# Worked Problems in Antibody Design: A Binder for a DUF4258 Domain-Containing Protein

The target is a DUF4258 domain-containing protein, and the binder is an antibody Fv made of one heavy-chain and one light-chain variable domain. Everything below about structure and binding is a structure prediction model's reasonable guess, not a laboratory measurement.

Target sequence: MEHDEESIIKNTRFRAHALQRMFQRRIQKDAVYQILVSGEVLEEYPDDLPYPSRLIMGWHEGRPLHVVAAFDSAERKEIVITVYEPDPNKWDLGLRRRRR

Starting design: VH: EVQLVESGGGLVQPGGSLRLSCAASGFSFEYYSIHWVRQAPGKGLEWVASIIAKFGSTYYADSVKGRFTISADTSKNTAYLQMNSLRAEDTAVYYCARFSRRRSGYLKSYWGQGTLVTVSS VL: DIQMTQSPSSLSASVGDRVTITCRASQSIYDNLAWYQQKPGKAPKLLIYSADTLESGVPSRFSGSRSGTDFTLTISSLQPEDFATYYCQQYLDFSPLTFGQGTKVEIK

The two are predicted to dock like this:
Amino acid sequence: MEHDEESIIKNTRFRAHALQRMFQRRIQKDAVYQILVSGEVLEEYPDDLPYPSRLIMGWHEGRPLHVVAAFDSAERKEIVITVYEPDPNKWDLGLRRRRR
Amino acid sequence: EVQLVESGGGLVQPGGSLRLSCAASGFSFEYYSIHWVRQAPGKGLEWVASIIAKFGSTYYADSVKGRFTISADTSKNTAYLQMNSLRAEDTAVYYCARFSRRRSGYLKSYWGQGTLVTVSS
Amino acid sequence: DIQMTQSPSSLSASVGDRVTITCRASQSIYDNLAWYQQKPGKAPKLLIYSADTLESGVPSRFSGSRSGTDFTLTISSLQPEDFATYYCQQYLDFSPLTFGQGTKVEIK
Repeated sequence: MEHDEESIIKNTRFRAHALQRMFQRRIQKDAVYQILVSGEVLEEYPDDLPYPSRLIMGWHEGRPLHVVAAFDSAERKEIVITVYEPDPNKWDLGLRRRRR
Repeated sequence: EVQLVESGGGLVQPGGSLRLSCAASGFSFEYYSIHWVRQAPGKGLEWVASIIAKFGSTYYADSVKGRFTISADTSKNTAYLQMNSLRAEDTAVYYCARFSRRRSGYLKSYWGQGTLVTVSS
Repeated sequence: DIQMTQSPSSLSASVGDRVTITCRASQSIYDNLAWYQQKPGKAPKLLIYSADTLESGVPSRFSGSRSGTDFTLTISSLQPEDFATYYCQQYLDFSPLTFGQGTKVEIK
């Protein structure tokens, strides 16, 4: 089921480290919400604890951004773990695949 | 159903000001990006500005930065474009639009009917 | 900023003709491309999104395709109601959101 902007904005929490990274790198919350709504899932981490998570990519103001978010299925909430601009030395295929 | 209705266009002299309104209905306005897109006579479409009212986030095309201000009043479900220091090249039909992309790649695209701004001596 | 270069700027065609319009993106936008139809005095109408997916209610004579950063709108058999101006739009990045310059399709 796809989420719209209203649903994502109402049902997303940010971990403190994600907020700290966003502040340091001048990444706005609206960029993260747009990526949660319409971003491309690059990797899934089904064994992550306490909740499964995934890596999602999107673009905002000409910046490629990666968002790692967990999903609490019981509460139907997204939990933003980290946000960063991918390093092209660590990512290829247009910043979508980890380099080996 | 989503509806967007523009108003406030008219004739104005160079250097003058106008305020355009975009009245929205059929959705919870404050959570969605609202865009202004203009079209000069006989010319193509040009994005001008956007706002997400919930966050107060605003974005502008370089051609209008410092002259135009986008804002919103969520109690009225209305976005505004305050246009100052108007120039002849600002003459256009101004559309209010909502664009939303979904994860599947589906694009939701809603447009108003447009309002004409003419900047002429 | 992502630039969209659209061609031709205009073309003349007859009812029944096959019409092809192209857009090129200045960088990869993947499938984040839409095509719009605009008639005089009207707002643009979405025809195609995701490069090749028809919007609901759009006739099957319209189709879209992508090869790398090159995108094509095709009208397989032009109808009288298809005389209009067509625009491509990239939506990878909404800040800025950019459009092609447009292609006017006129009666020959």

Antibody residues are numbered sequentially along each chain.

The starting design sits across two target helices, a neighbouring strand region and the tail. Heavy-chain Tyr31 and Tyr32 lie over the helix containing target Glu5, Glu6, Ile9 and Lys10. Heavy-chain Phe55, Ser57 and Tyr59 face the region around target Asp30, with Tyr59 reaching target His60. Heavy-chain Arg102 pairs with target Glu5, while Arg103 hydrogen-bonds to the target backbone at Leu36 and Gly39. The light chain covers target Trp59 to Gly62, and its Tyr30 rests on target Arg96.

Each round applies one or more changes to the running best, which at first is this starting design.

## 1. Heavy-chain Ser100→Asn / light-chain Asp93→Arg

Problem: Heavy-chain Ser100 hydrogen-bonds to target Glu5. Light-chain Asp93 packs against target Trp59 and His60, and its side chain hydrogen-bonds to the backbone of target Glu61 and Gly62. What happens when both are replaced?

Solution: The predicted effect is strongly negative, so the starting design remains the running best. Neither new residue has a placement the model trusts. A likely factor is that arginine reverses aspartate's charge and cannot replace its hydrogen bonds to the target backbone, but the two changes are not separated.

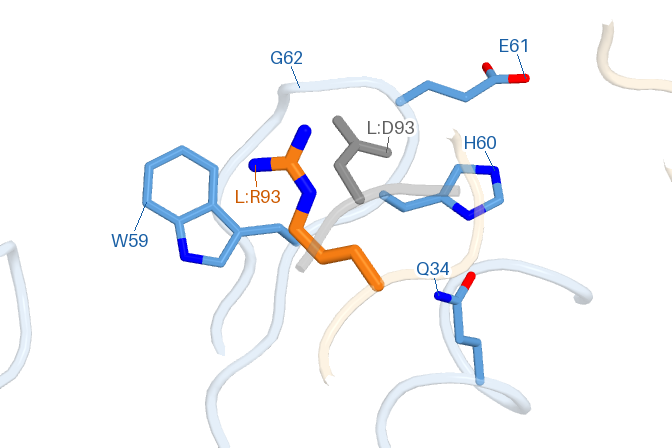
Light-chain Asp93→Arg near target Trp59, His60, Glu61 and Gly62, with the old side chain in gray, the new one in orange and the target's residues in blue. In every panel, a dashed line is a polar contact in that particular model; the discussion ignores those that don't recur across predictions.

## 2. Heavy-chain Ile52→His

Problem: Heavy-chain Ile52 packs against target Asp30, a greasy side chain beside an acidic one. How does histidine compare?

Solution: The predicted effect is positive, and His52 is carried forward in the new running best. Histidine still packs against target Asp30. Nearby, heavy-chain Phe55 gains packing on target Lys29, while heavy-chain Ser100 loses its hydrogen bond to target Glu5. Polar histidine probably suits an acidic neighbour better than isoleucine does.

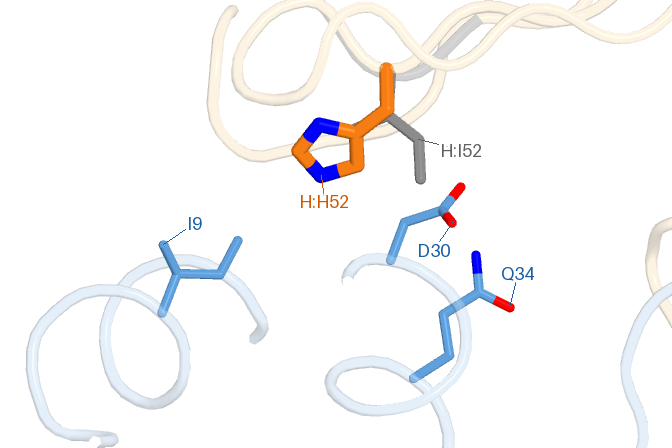
Heavy-chain Ile52→His, with target Ile9, Asp30 and Gln34.

## 3. Heavy-chain Tyr31→Arg

Problem: Heavy-chain Tyr31 lies against target Glu6, Ile9 and Lys10. Can arginine take over this mixed surface?

Solution: It is predicted not to: the effect is strongly negative, and the running best keeps Tyr31. The model finds no reliable position for Arg31. The probable cost is the loss of tyrosine's aromatic ring, with a positive charge now placed near target Lys10.

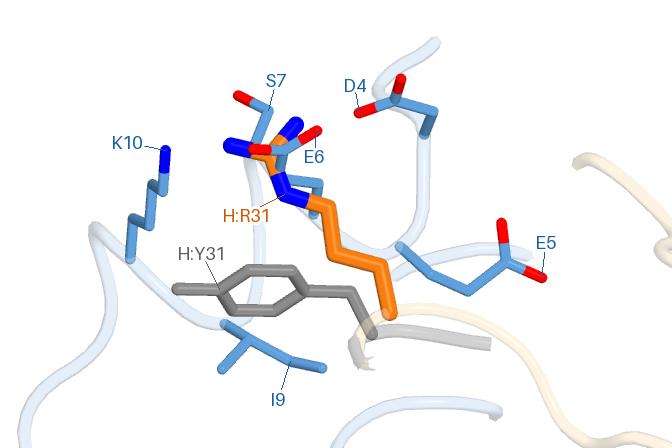
Heavy-chain Tyr31→Arg laid onto the earlier design's pose, with target Glu6, Ile9 and Lys10 among the residues drawn.

## 4. Heavy-chain Tyr31→His / heavy-chain Phe55→His / light-chain Tyr30→His

Problem: Three aromatic residues become histidine together. Heavy-chain Tyr31 packs on target Glu6, Ile9 and Lys10; heavy-chain Phe55 packs on target Ile9, Lys29, Asp30 and Tyr33; light-chain Tyr30 packs on and hydrogen-bonds to target Arg96. Is histidine aromatic enough?

Solution: The predicted effect is strongly negative, and none of the three changes is kept. All three histidines are placed without confidence. Histidine is smaller and more polar than tyrosine or phenylalanine, so lost packing is a reasonable inference, though the round cannot say where it matters most.

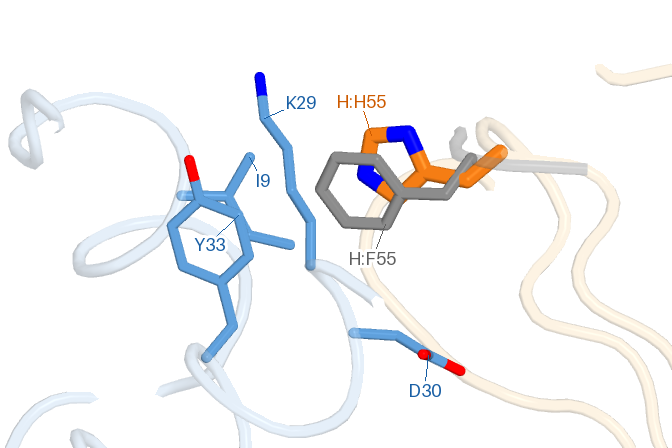
Heavy-chain Phe55→His laid onto the earlier design's pose, with target Ile9, Lys29, Asp30 and Tyr33.

## 5. Heavy-chain Arg103→Tyr / heavy-chain Ser104→Phe / light-chain Tyr30→Phe

Problem: Heavy-chain Arg103 hydrogen-bonds to the backbone of target Leu36 and Gly39 and packs on target Ser38 and Gly39, despite lying near the like-charged target Arg54. Heavy-chain Ser104 hydrogen-bonds to target Glu2, and light-chain Tyr30 both packs on and hydrogen-bonds to target Arg96. What do three aromatic replacements do?

Solution: With a strongly negative predicted effect, this round leaves the running best unchanged. No dependable contacts can be read for the new residues. All three changes remove polar groups that were making hydrogen bonds, which may contribute; their separate shares are unknown.

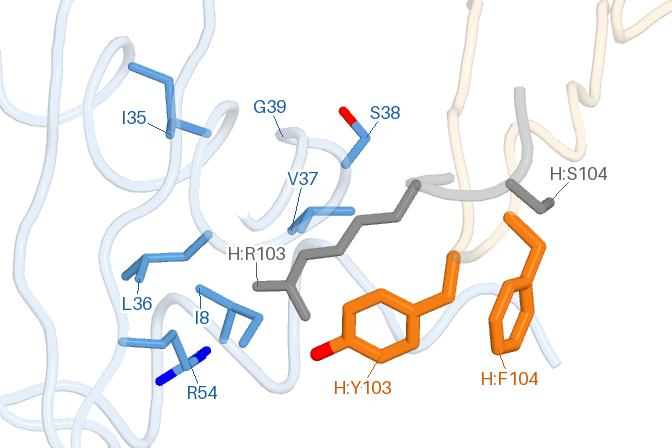
Heavy-chain Arg103→Tyr and Ser104→Phe, with target Leu36, Val37, Ser38, Gly39 and Arg54 among the residues drawn.

## 6. Heavy-chain Ser33→His / heavy-chain Tyr59→His / heavy-chain Arg102→Tyr

Problem: Heavy-chain Ser33 only grazes target Gln34. Heavy-chain Tyr59 hydrogen-bonds to target Gln28, Asp30 and His60 and packs on His60 and Glu61. Heavy-chain Arg102 packs on target Glu2 and Asp4 and forms a salt bridge with target Glu5. Do the replacements repay what they remove?

Solution: The predicted effect is negative, and the running best stands. His33 gains hydrogen bonds to target Asp30 and Gln34, but His59 contacts only target Glu61, and Tyr102 packs on target His3, Asp4 and Val37 without the salt bridge. The losses at 59 and 102 plausibly outweigh the gain at 33.

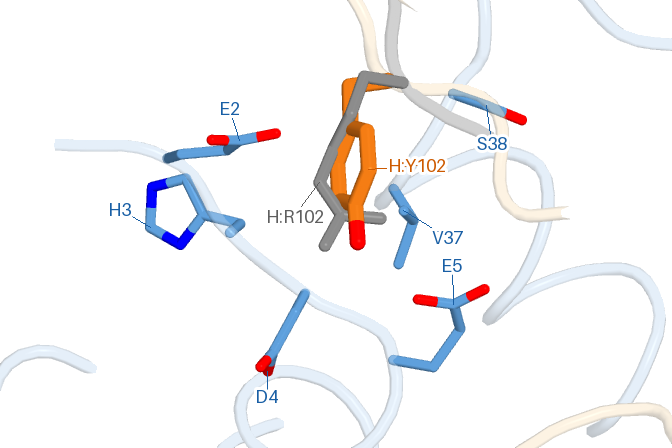
Heavy-chain Arg102→Tyr, with target His3, Asp4, Glu5 and Val37 among the residues drawn.

## 7. Heavy-chain Tyr32→Phe / heavy-chain Arg103→Asn

Problem: Heavy-chain Tyr32 hydrogen-bonds to target Asp4 and packs on target Glu5 and Glu6. Heavy-chain Arg103 holds the backbone of target Leu36 and Gly39. What if the first loses its hydroxyl and the second becomes short and neutral?

Solution: The predicted effect is strongly negative, and neither change survives. Both residues lack a trustworthy pose. Asparagine is much shorter than arginine and may not reach the same target backbone, but the paired change at 32 keeps this uncertain.

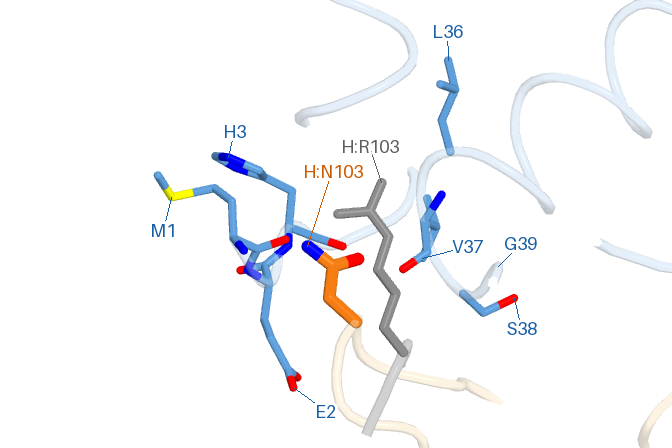
Heavy-chain Arg103→Asn laid onto the earlier design's pose, with target Leu36, Val37, Ser38 and Gly39 among the residues drawn.

## 8. Heavy-chain Ser33→Leu / heavy-chain Phe99→Asn

Problem: Both residues sit at the fringe of the contact: heavy-chain Ser33 brushes target Gln34, and heavy-chain Phe99 brushes target Glu5. Are such positions free to change?

Solution: Not as this pair. The predicted effect is strongly negative, and the running best is retained. The new side chains cannot be placed with confidence, and the slight contacts of the old ones do not explain so large a drop.

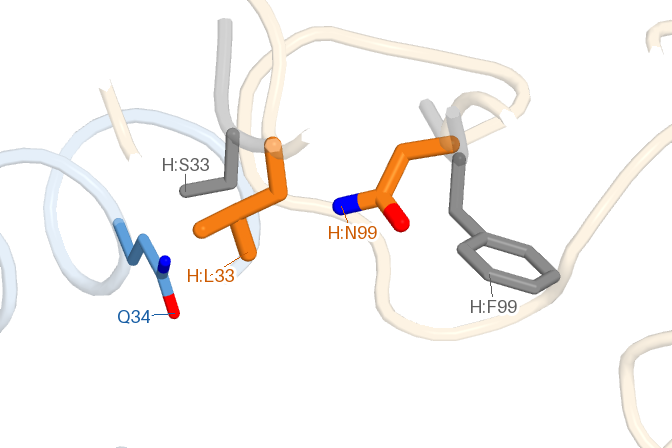
Heavy-chain Ser33→Leu and Phe99→Asn laid onto the earlier design's pose, with target Gln34.

## 9. Heavy-chain Phe55→Lys

Problem: Heavy-chain Phe55 packs against target Ile9, Lys29, Asp30 and Tyr33. Would lysine, with its chance of pairing with Asp30, serve as well?

Solution: The predicted effect is strongly negative, so Phe55 stays. Lys55 has no clear predicted position. Its charge is likely a poor match for target Ile9 and Lys29, and it lacks the aromatic ring. Here the change stands alone, so the loss belongs to it.

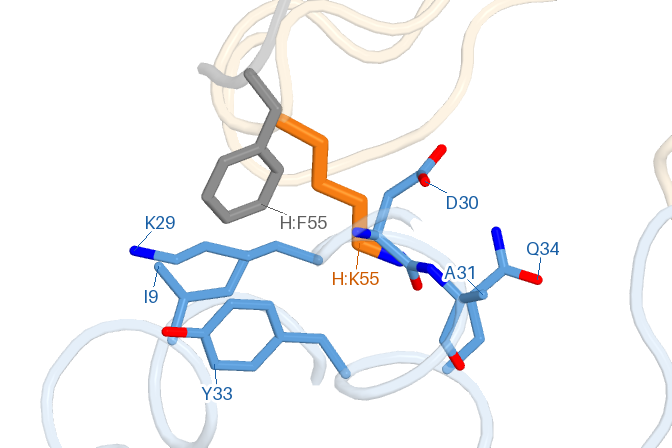
Heavy-chain Phe55→Lys laid onto the earlier design's pose, with target Ile9, Lys29, Asp30 and Tyr33 among the residues drawn.

## 10. Heavy-chain Tyr32→Asn / light-chain Tyr30→Phe

Problem: Heavy-chain Tyr32 hydrogen-bonds to target Asp4 and packs on target Glu5 and Glu6. Light-chain Tyr30 packs on and hydrogen-bonds to target Arg96. What follows when one loses its ring and the other its hydroxyl?

Solution: The predicted effect is negative, and the running best is unchanged. Asn32 makes no lasting target contact, whereas Phe30 still packs on target Arg96 but without the hydrogen bond. The salt bridge from heavy-chain Arg102 to target Glu5 also disappears. Asparagine is probably too small to replace tyrosine's packing.

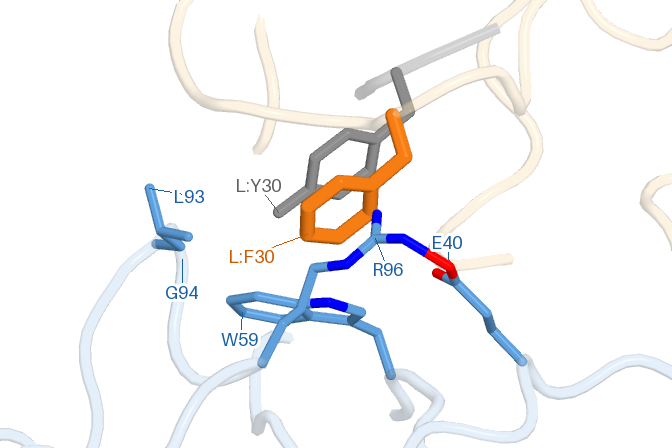
Light-chain Tyr30→Phe, with target Trp59 and Arg96 among the residues drawn.

## 11. Heavy-chain Tyr31→Arg / light-chain Leu92→Phe

Problem: The arginine of round 3 returns in place of heavy-chain Tyr31, which packs on target Glu6, Ile9 and Lys10. It is now joined by a larger side chain at light-chain Leu92, which packs on target Trp59. Does the pair behave differently?

Solution: No; the predicted effect is again strongly negative, and both changes are dropped. Neither residue is confidently positioned. Since Arg31 alone already has a strongly negative predicted effect, this round says little about Phe92.

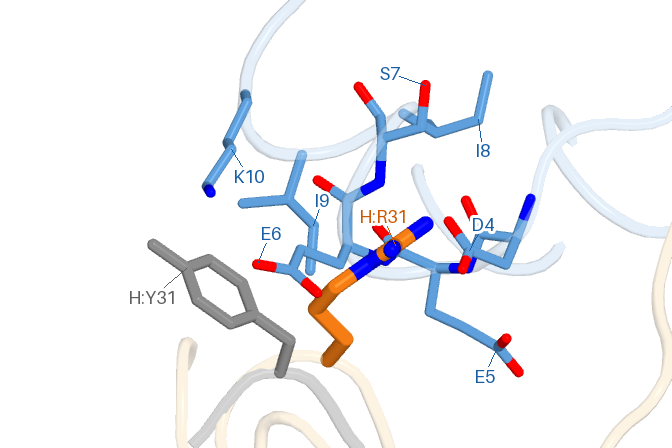
Heavy-chain Tyr31→Arg laid onto the earlier design's pose, with target Glu5, Glu6, Ile9 and Lys10 among the residues drawn.

## 12. Heavy-chain Ser57→Thr / heavy-chain Tyr59→Gly / light-chain Leu92→Arg

Problem: Heavy-chain Ser57 hydrogen-bonds to target Gln28 and Asp30. Heavy-chain Tyr59 hydrogen-bonds to target Gln28, Asp30 and His60 and packs on His60 and Glu61. Light-chain Leu92 packs on target Trp59. Which contacts outlast the changes?

Solution: The predicted effect is negative, and the running best carries on as before. Thr57 keeps only its bond to target Asp30, Arg92 still packs on target Trp59, and Gly59 makes no stable contact. Glycine has no side chain to replace tyrosine's, a likely cause of the loss, though not an isolated one.

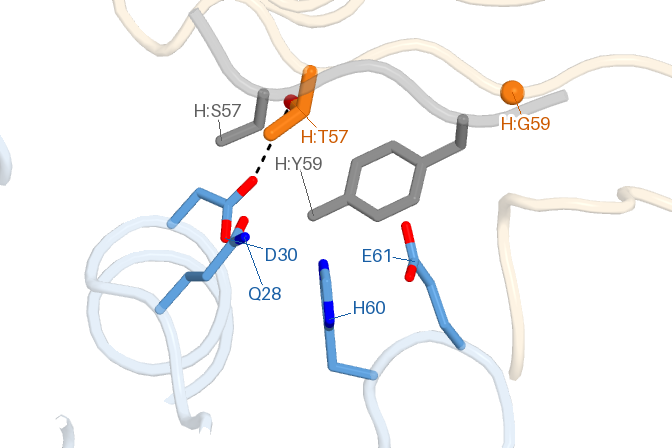
Heavy-chain Tyr59→Gly and Ser57→Thr, with target Gln28, Asp30, His60 and Glu61.

## 13. Light-chain Phe94→Tyr / light-chain Ser95→Pro

Problem: Light-chain Phe94 has no steady target contact, while its neighbour Ser95 packs on target Glu61. Can this edge of the interface be put to better use?

Solution: The predicted effect is strongly positive, and Tyr94 and Pro95 both enter the new running best. Pro95 now packs on target His60 as well as Glu61, while Tyr94 only skims the same two residues. Some heavy-chain contacts are lost, including the hydrogen bond from Tyr59 to target His60. Proline's added nonpolar surface may help, but the modest new contacts do not fully explain the size of the gain.

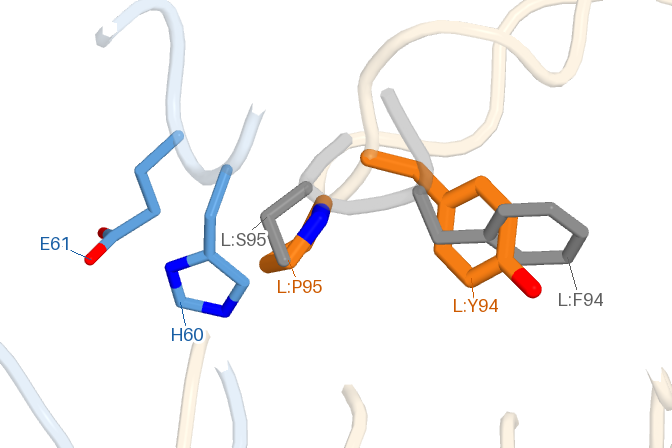
Light-chain Ser95→Pro and Phe94→Tyr, with target His60 and Glu61.

## 14. Heavy-chain Lys54→Tyr / heavy-chain Arg101→Phe / light-chain Tyr30→Glu

Problem: Heavy-chain Lys54 packs on target Ile9, heavy-chain Arg101 on target Gln34, and light-chain Tyr30 on target Arg96. Two positive charges leave the heavy chain and a negative one joins the light chain. What is the result?

Solution: The predicted effect is positive, and all three changes join the running best. Tyr54 still packs on target Ile9, Phe101 makes only marginal contacts, and Glu30 adds a salt bridge to its packing on target Arg96. That pairing of opposite charges is the clearest likely benefit, although the round does not isolate it.

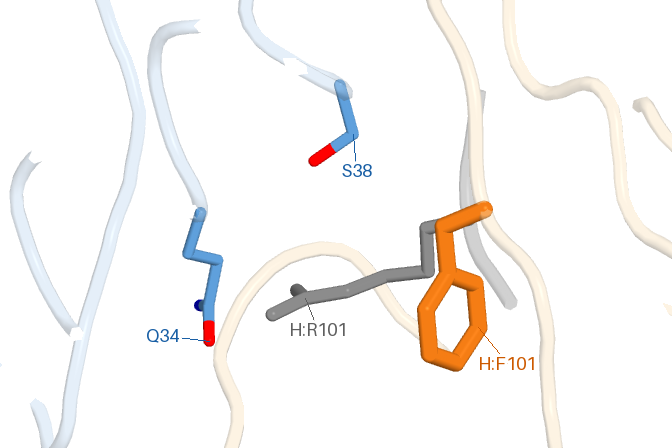
Heavy-chain Arg101→Phe, with target Gln34 and Ser38.

## 15. Heavy-chain Tyr32→Trp

Problem: In the running best, heavy-chain Tyr32 packs on target Glu5 and Glu6. Does a larger aromatic ring improve the fit?

Solution: The predicted effect is neutral, and Tyr32 is kept. Trp32 packs on target Glu5 but no longer on Glu6, and heavy-chain Arg103 loses its packing on target Ser38. The extra size appears to bring no net advantage.

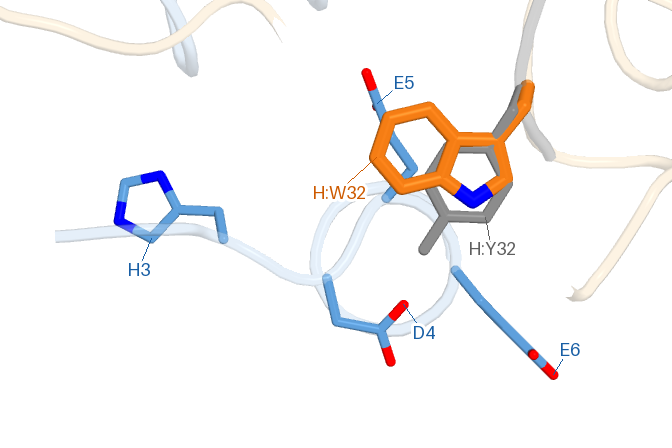
Heavy-chain Tyr32→Trp, with target His3, Asp4, Glu5 and Glu6.

## The resulting design

The best design overall is the running best from round 14. It carries heavy-chain His52, Tyr54 and Phe101 and light-chain Glu30, Tyr94 and Pro95, and its predicted effect relative to the start is strongly positive.

Final design: VH: EVQLVESGGGLVQPGGSLRLSCAASGFSFEYYSIHWVRQAPGKGLEWVASIHAYFGSTYYADSVKGRFTISADTSKNTAYLQMNSLRAEDTAVYYCARFSFRRSGYLKSYWGQGTLVTVSS VL: DIQMTQSPSSLSASVGDRVTITCRASQSIEDNLAWYQQKPGKAPKLLIYSADTLESGVPSRFSGSRSGTDFTLTISSLQPEDFATYYCQQYLDYPPLTFGQGTKVEIK

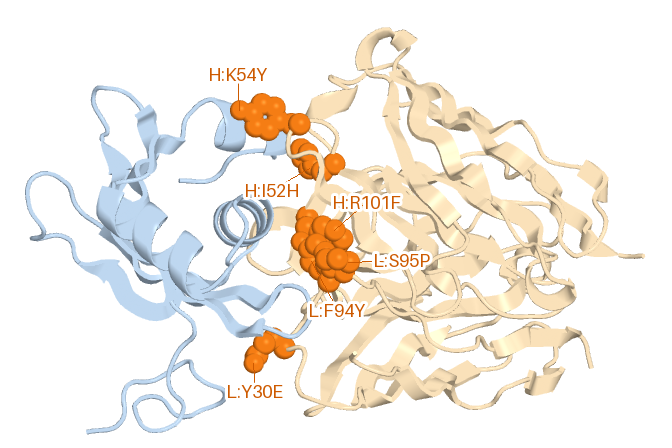
The whole final complex, with the target in pale blue, the binder in pale orange and the side chains that differ from the start as orange spheres.

## What this target wants from a binder

The predictions favor an aromatic residue at heavy-chain 31, against target Glu6, Ile9 and Lys10, and at heavy-chain 55, against target Ile9, Lys29, Asp30 and Tyr33. Arginine at 31 and lysine at 55 are each strongly negative alone, and histidine at both fares no better in a combined round. At heavy-chain 32, tyrosine and tryptophan are predicted to be equivalent, while asparagine loses the contact.

Charge should be placed by neighbour. Heavy-chain Arg102 suits acidic target Glu5, and light-chain Glu30 suits basic target Arg96. Heavy-chain Arg103 is best kept for its hold on the target backbone, though its replacements were tried only alongside other changes. With the same caution, keep heavy-chain Tyr59, which both bonds and packs near target His60, and light-chain Asp93, which bonds to the backbone of target Glu61 and Gly62.

Histidine at heavy-chain 52 is favored on its own evidence. Tyrosine and proline at light-chain 94 and 95 are favored as a pair. The predictions advise against trading aromatic packing for small or charged side chains, and against assuming that a residue with little contact, such as heavy-chain Ser33 or Phe99, can be changed freely.